The surface this nanobody covers on its target, an acetyltransferase from Erythrobacteraceae, is made mostly of loops. It mixes aliphatic side chains with tyrosine and histidine rings and scattered charges.

Target sequence: MNVKARIRRFVMQRYWKMDIHPSARIANTAYIDRTWPGGIHIGAGAIVDEEASVLTHDMTRGIYLDTHVGEGSYLGIRAIVMPGITIGKHCHILAGAVVTRDVADGQRVAGNPAKVVNAPKLDHEIAAI

Starting nanobody: QVQLVESGGGSVQAGGSLRLSCAASGRTFYLYDMAWFRQAPGKERENVAVILPTGYDTYYAESVKGRFTISRDNAKNTVYLQMNSLKPEDTAVYYCAAVRPSYGDTFGASDYDYWGQGTQVTVSS

This is the structural model for those sequences.
């Protein structure tokens, strides 16, 4: 991990007091909501990709909420996790997904609003062309 | 931007084991979907196994389920393919491939942007 990433992690964990497991990896351009940093919960081995957002404050309703990204879950490029959402363990939030409901362990979700999608099957790809 | 180098290929008797490694360049390796493909002489290149960025999501071709295990070490920028109970039909050139995750569920060779040079695996009866 480079110096810039170490400084950013230090600020999030020590200054903002965010609940981010040391083994989690957060891309430099990801937005981790600082308006309510106590509501950030990111588990071991989770990955938050570029320009993804993890939100904890609903400014419209004035509500502070706990948002969870479970152990080993992946948030794709530009994905958005709305305030108060729980992403379970080993989930895959596809690029650009807007997560407005909780995601159960092991689920894959895509789209806006995000919906569960099927796991890919390798054998279908063999017949292409 | 991403360079991939396979190693660990060789010759082994049926029933034997081999472990392939794929060393990747770049500081963003942990953000890539990684796969092993193989190509036997006169056949189309086929996807053998896929592993997603966290290492928790893996997918296997039916022909290798239970015998092959894909894994990754994001700290070492390396992907592995542990091949057990090898059969002569596993003989092929094995390729490591990489792509940034996308919106769709596609695992075809055309979906992958970066490829290694390949490593030969030969399984004799």
């Amino acid at each position: 991990m480079n110096v810039k990433a170490r400084i950013r992690r230090f600020v999030m964990q020590r200054y903002w007091k965010m609940d981010i497991h040391p083994s989690a990896r957060i891309a430099n351009t990801a937005y981790i909501d600082r308006t309510w940093p106590g509501g950030i919960h990111i588990g071991a081995g989770a990955i938050v990709d570029e320009e993804a957002s993890v939100l904890t404050h609903d400014m419209t309703r004035g509500i502070y909420l706990d948002t969870h990204v479970g152990e080993g879950s992946y948030l794709g490029i530009r994905a958005i996790v709305m305030p108060g959402i729980t992403i379970g363990k080993h989930c895959h939030i596809l690029a650009g997904a807007v997560v407005t409901r909780d995601v159960a362990d092991g689920q894959r979700v895509a789209g806006n609003p995000a919906k569960v999608v099927n796991a890919p099957k390798l054998d279908h790809e063999i017949a292409a062309i | 931007q991403v360079q991939l180098v396979e190693s660990g290929g060789g010759s082994v008797q049926a029933g034997g084991s081999l472990r392939l490694s794929c060393a990747a360049s770049g500081r963003t390796f942990y953000l890539y979907d990684m796969a092993w493909f193989r190509q036997a002489p006169g056949k189309e290149r086929e996807n053998v196994a896929v592993i997603l960025p966290t290492g928790y999501d893996t997918y296997y071709a039916e022909s290798v389920k239970g015998r092959f295990t894909i894994s990754r070490d994001n700290a070492k920028n390396t992907v592995y393919l542990q091949m057990n109970s090898l059969k002569p039909e596993d003989t092929a050139v094995y390729y490591c491939a990489a792509v940034r995750p996308s919106y769709g569920d596609t695992f075809g060779a055309s979906d992958y942007d970066y490829w290694g040079q390949g490593t030969q695996v030969t399984v004799s009866s």

Residues are numbered sequentially along each chain, not by an antibody scheme. The structures and binding outcomes here are all predictions, with no experiment behind them.

At the start, the binder's CDR1 lies against target Arg25, Ile47 and Asp49, and CDR2 stretches from target Tyr74 past His92 to Leu122. CDR3 forms salt bridges with target Asp49 and Arg108. Each candidate is built from, and compared with, the parent, meaning the best design so far.

## Candidate 1: Y59D/P101I

Let's talk about Y59D/P101I. The pair is predicted to hurt binding severely. In the parent, Tyr59 of CDR2 rests on target Pro120 and Leu122, and Pro101 of CDR3 meets target Tyr74. The candidate cannot be placed reliably on the target. Aspartate probably suits that nonpolar patch poorly, and losing proline may loosen CDR3, but the effects cannot be separated.

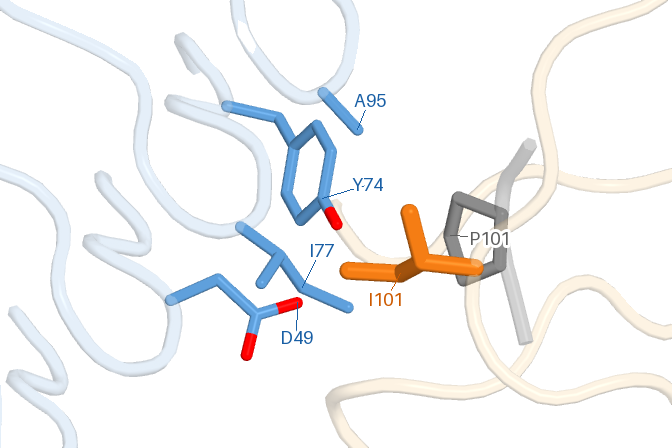
P101I overlaid on the parent's pose, with the old side chain gray, the new one orange, and target Asp49, Tyr74, Ile77 and Ala95 blue. In every panel, a dashed line is a polar contact in that particular model; some don't hold up in repeat predictions, and the text doesn't count them.

## Candidate 2: Y30R/L31K

Introducing Y30R/L31K into CDR1 sharply lowers predicted affinity. The parent's Tyr30 lies against target Arg25 and Ile47, and its Leu31 against target Asp49. Lysine near an aspartate looks attractive, yet no convincing binding mode emerges. One possible cause is repulsion between the new arginine and target Arg25.

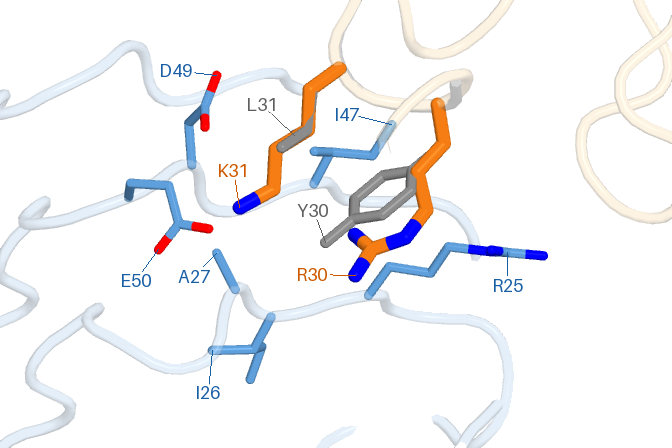
Y30R/L31K overlaid on the parent's pose, near target Arg25, Ile47, Asp49 and Glu50.

## Candidate 3: G104I

If G104I is introduced, the computed verdict for binding is improvement. Neither glycine nor isoleucine at this CDR3 position keeps a steady hold on the target, so direct contacts do not explain the gain. Isoleucine may restrict the loop's flexibility. Elsewhere, binder Glu62 stops resting against target Asp123, perhaps easing repulsion between the acids. This candidate becomes the parent.

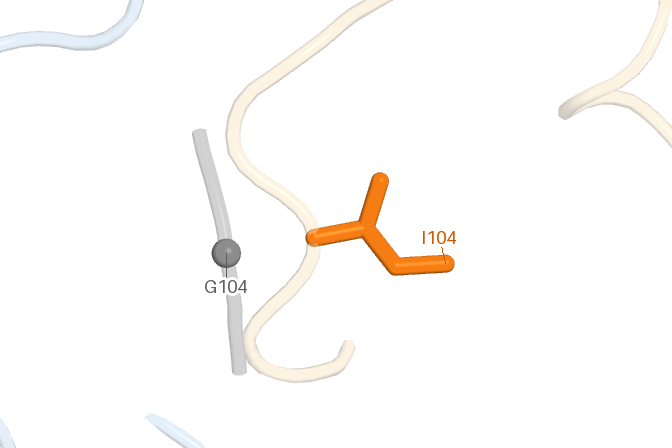
G104I, with no target residue near enough to be drawn.

## Candidate 4: R27Y/P53S

With R27Y/P53S included, the binder is expected to fall far short of the parent. Binder Arg27 in CDR1 contacts target Asn2 beforehand, and Pro53 in CDR2 sits against target Tyr74. Afterwards the model finds no dependable placement. Serine offers less nonpolar surface and rigidity than proline, although the CDR1 substitution could also be responsible.

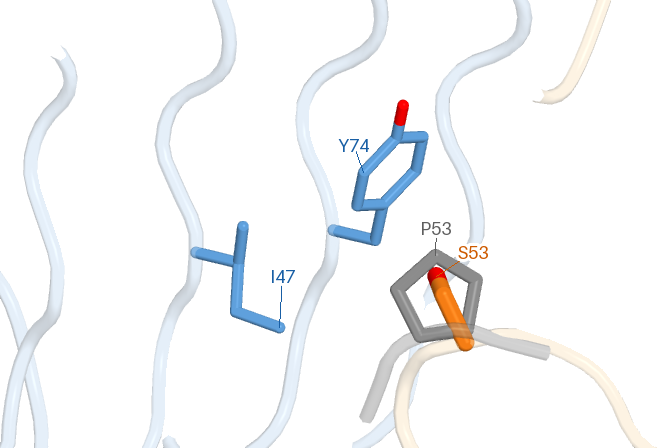
P53S beside target Ile47 and Tyr74.

## Candidate 5: Y56Q/D105Q

Consider Y56Q/D105Q. It greatly weakens modelled binding. The parent's Tyr56 in CDR2 covers target Gly72 and His90, while its Asp105 in CDR3 only grazes target Leu94, Arg108 and Pro120. The glutamines remove an aromatic ring and a negative charge. Either loss may matter, and the resulting complex is too uncertain to show new contacts.

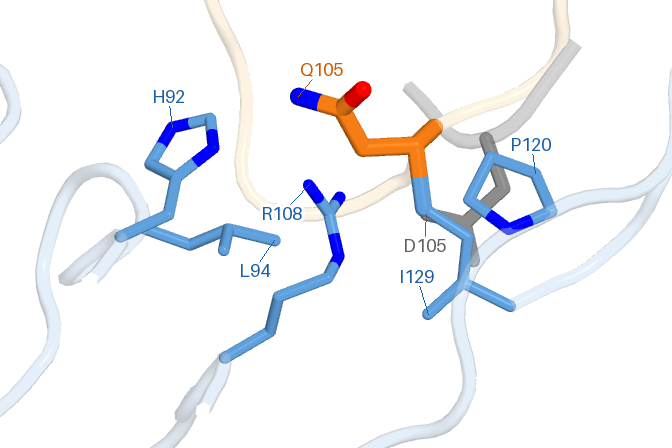
D105Q among target His92, Leu94, Arg108 and Pro120.

## Candidate 6: L31F

Introducing L31F lowers the binder's predicted affinity. In CDR1, phenylalanine keeps leucine's contact with target Asp49 and also reaches target Ala27 and Ile47. However, binder Tyr30 loses its own contact with that isoleucine. The larger ring seems to compete with its neighbor, so added contacts at one position need not be a net gain.

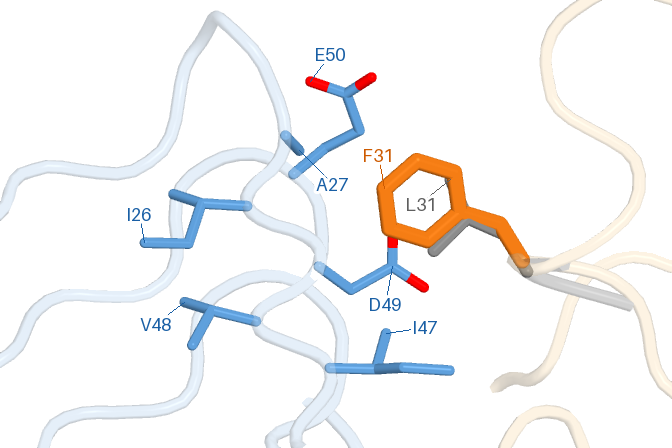
L31F near target Ala27, Ile47 and Asp49.

## Candidate 7: T54Y

If T54Y is introduced, the forecast for binding is severe impairment. The parent's Thr54 in CDR2 nestles among target Ile47, Gly72 and Tyr74. With tyrosine there, the binder has no trustworthy position on the target. This substitution stands alone, and the likeliest reading is that its ring is too large for the space.

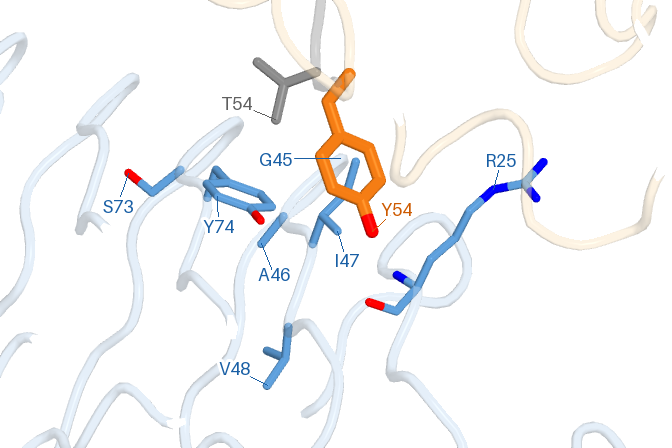
T54Y overlaid on the parent's pose, near target Gly45, Ile47, Ser73 and Tyr74.

## Candidate 8: Y30H

As long as it carries Y30H, the binder is predicted to underperform the parent. Histidine touches target Arg25 and Ile47 just as tyrosine does, but its smaller, more polar ring may cover them less well. Binder Asp111 also comes close to target Glu125, a pairing of like charges that could add to the cost.

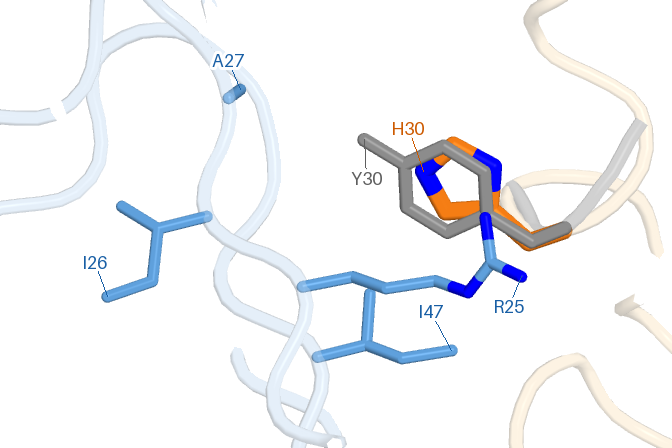
Y30H against target Arg25 and Ile47.

## Candidate 9: R100W/D105N

Let's turn to R100W/D105N, both in CDR3. The pair badly hurts computed binding. The parent's Arg100 forms a salt bridge with target Asp49 and leans on target Ile77, while its Asp105 sits lightly by target Arg108. The candidate settles into no reliable arrangement. Tryptophan cannot replace the salt bridge, a plausible cause, though the binder loses the charge of Asp105 too.

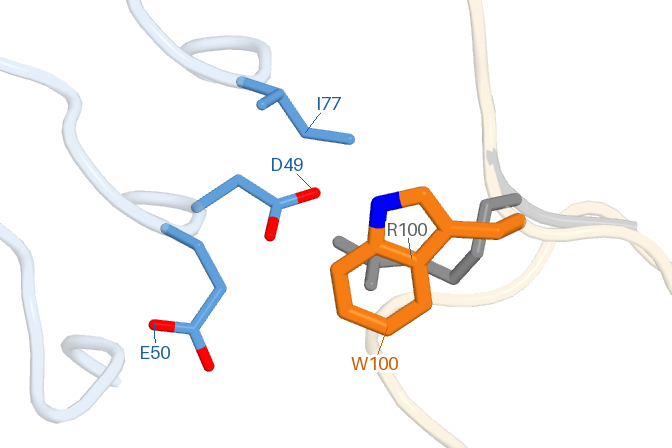
R100W overlaid on the parent's pose, near target Asp49, Glu50 and Ile77.

## Candidate 10: T54S/D105N

Introducing T54S/D105N reduces predicted affinity steeply. Binder Ser54 stays against target Gly72 and hydrogen-bonds to its backbone, but gives up threonine's contacts with target Ile47 and Tyr74. Binder Asn105 turns a glancing approach into a hydrogen bond with target Arg108 and packing against target Pro120. These new bonds apparently fail to make up for the missing methyl group, the missing charge, or both.

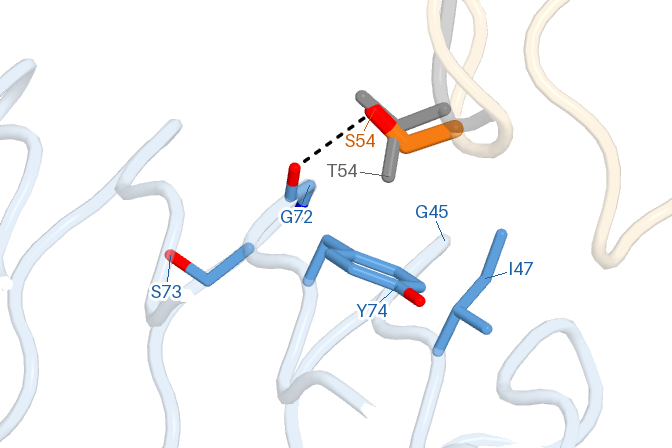
T54S among target Ile47, Gly72 and Tyr74.

## Candidate 11: Y30K/Y103H

If Y30K/Y103H is introduced, the modelled result is much poorer binding. In the parent, Tyr30 lies on target Arg25 and Ile47, and Tyr103 of CDR3 on target Ala95. The candidate's placement is too doubtful to interpret. Lysine would put a positive charge near the target's arginine, as Y30R would, and histidine may cover the alanine less well.

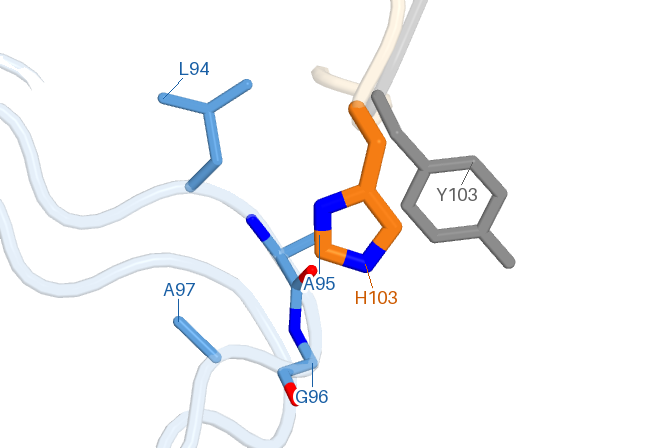
Y103H overlaid on the parent's pose, near target Leu94, Ala95, Gly96 and Ala97.

## Candidate 12: L31Y/Y59D

With L31Y/Y59D in place, the nanobody is expected to bind far more weakly than the parent. The substitutions replace binder Leu31, next to target Asp49, and binder Tyr59, on target Pro120 and Leu122, and no credible complex results. Both echo earlier candidates: a ring may crowd CDR1, and an acid may be unwelcome on the nonpolar patch.

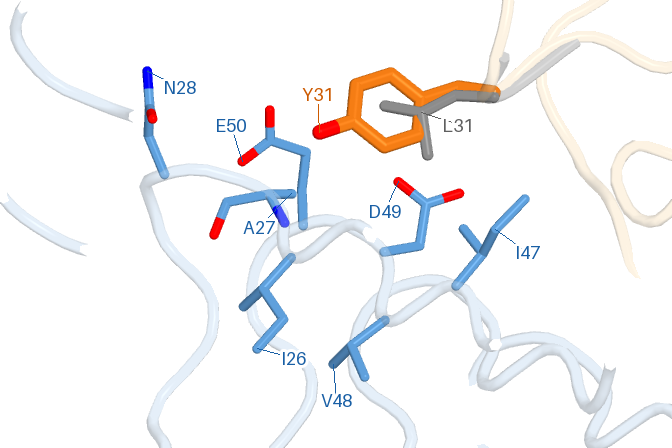
L31Y overlaid on the parent's pose, near target Ala27, Ile47 and Asp49.

## Candidate 13: Y56F/S102T

Let's look at Y56F/S102T. It hurts predicted binding. Binder Phe56 still covers target Gly72 and His90, and Thr102 in CDR3 brushes target Leu94 and Ala95 as serine does. The contacts therefore leave the loss unexplained. Either the removed hydroxyl or the added methyl could be at work.

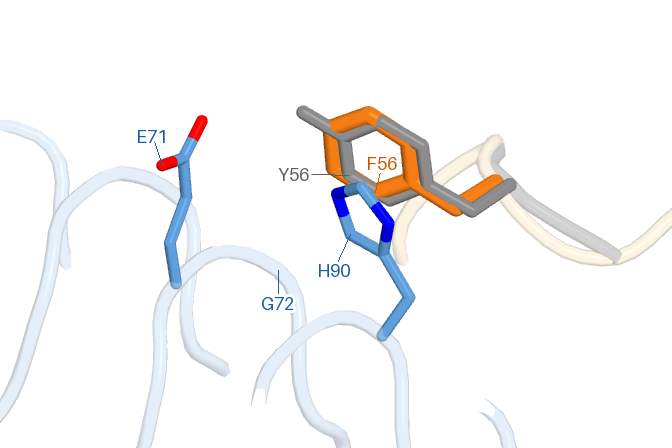
Y56F beside target Glu71, Gly72 and His90.

## Candidate 14: D57E/Y112F

Introducing D57E/Y112F raises predicted affinity. In CDR2, Asp57 only skims target His92, whereas Glu57 hydrogen-bonds to it and also lies against target Arg108, forming a salt bridge. The extra methylene appears to bring the same charge within reach. Position 112 in CDR3 has no lasting target contact with either ring, so D57E is the likelier contributor, though it is not tested alone. Both substitutions join G104I in the new parent.

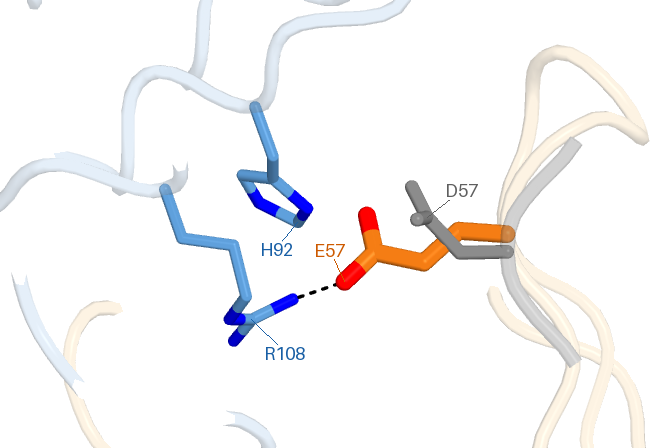
D57E with target His92 and Arg108.

## Candidate 15: P101F

If P101F is introduced, the predicted verdict for binding is impairment. Phenylalanine trades proline's contact with target Tyr74 for one with target Ile77, and the binder shifts. Binder Asp105 and Phe107 gain backbone hydrogen bonds to the backbone of target Lys121. However, Asp105 loses the salt bridge to target Arg108 and the contact with target Pro120 that it has in this parent, which may outweigh those gains.

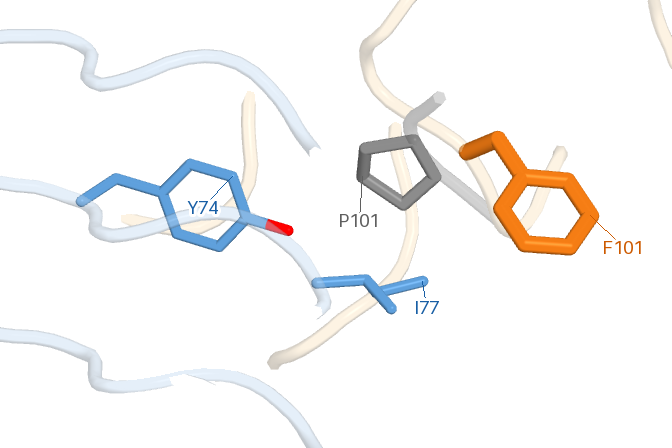
P101F near target Tyr74 and Ile77.

## Candidate 16: Y56D/P101D

As long as Y56D/P101D is included, the binder is computed to trail the parent by a wide margin. Binder Asp56 keeps tyrosine's contact with target His90 and adds a hydrogen bond, but binder Asp101 leaves target Tyr74 without finding another partner. As with P101F, backbone bonds to target Lys121 appear while binder Asp105 loses its grip on target Arg108 and Pro120. The recurrence suggests that proline helps shape CDR3, although Y56D may share the blame.

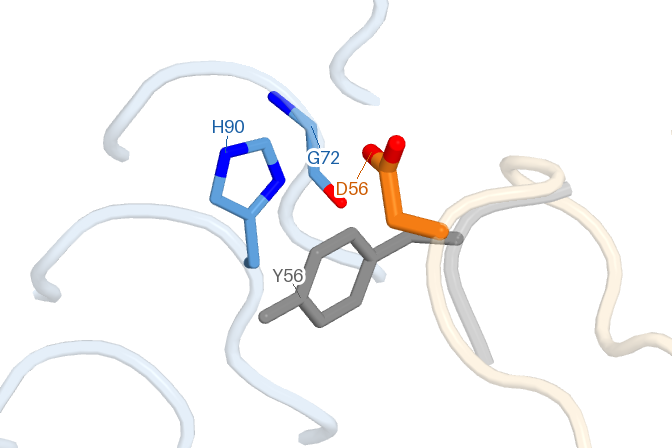
Y56D beside target Gly72 and His90.

## The resulting design

The best design carries G104I/D57E/Y112F and is predicted to bind far better than the starting nanobody, with moderate confidence in the modelled interface.

Final sequence: QVQLVESGGGSVQAGGSLRLSCAASGRTFYLYDMAWFRQAPGKERENVAVILPTGYETYYAESVKGRFTISRDNAKNTVYLQMNSLKPEDTAVYYCAAVRPSYIDTFGASDFDYWGQGTQVTVSS

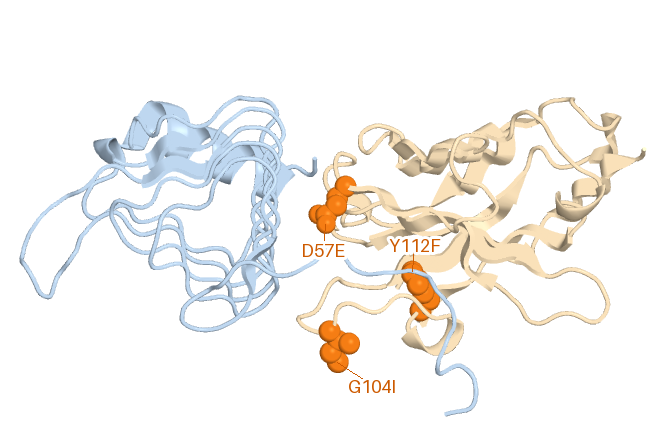
The whole final complex, with the target pale blue, the binder pale orange and the side chains changed by G104I/D57E/Y112F as orange spheres.

## What this target wants

The predictions favor complementary charges with enough reach. Target Arg108 pairs with binder Glu57 and Asp105 and also hydrogen-bonds to binder Tyr59, while target Asp49 pairs with binder Arg100. Away from direct contact, isoleucine is preferred to glycine at binder position 104.

They also favor closely sized packing around target Ile47 and Tyr74. Single substitutions support keeping the binder's aromatic Tyr30, aliphatic Leu31, small branched Thr54 and rigid Pro101. Evidence from paired substitutions, which is less specific, supports binder Pro53 and the tyrosines at 56, 59 and 103. Binder Tyr59 and the unvaried Phe107 supply aromatic cover for target Pro120 and Leu122.

On the binder, the predictions argue against bulky rings at 31, 54 and 101 and, more tentatively, against a positive charge at 30, acids at 56, 59 or 101, and neutral replacements at 100 or 105. They favor new polar contacts that leave the existing packing and salt bridges largely intact.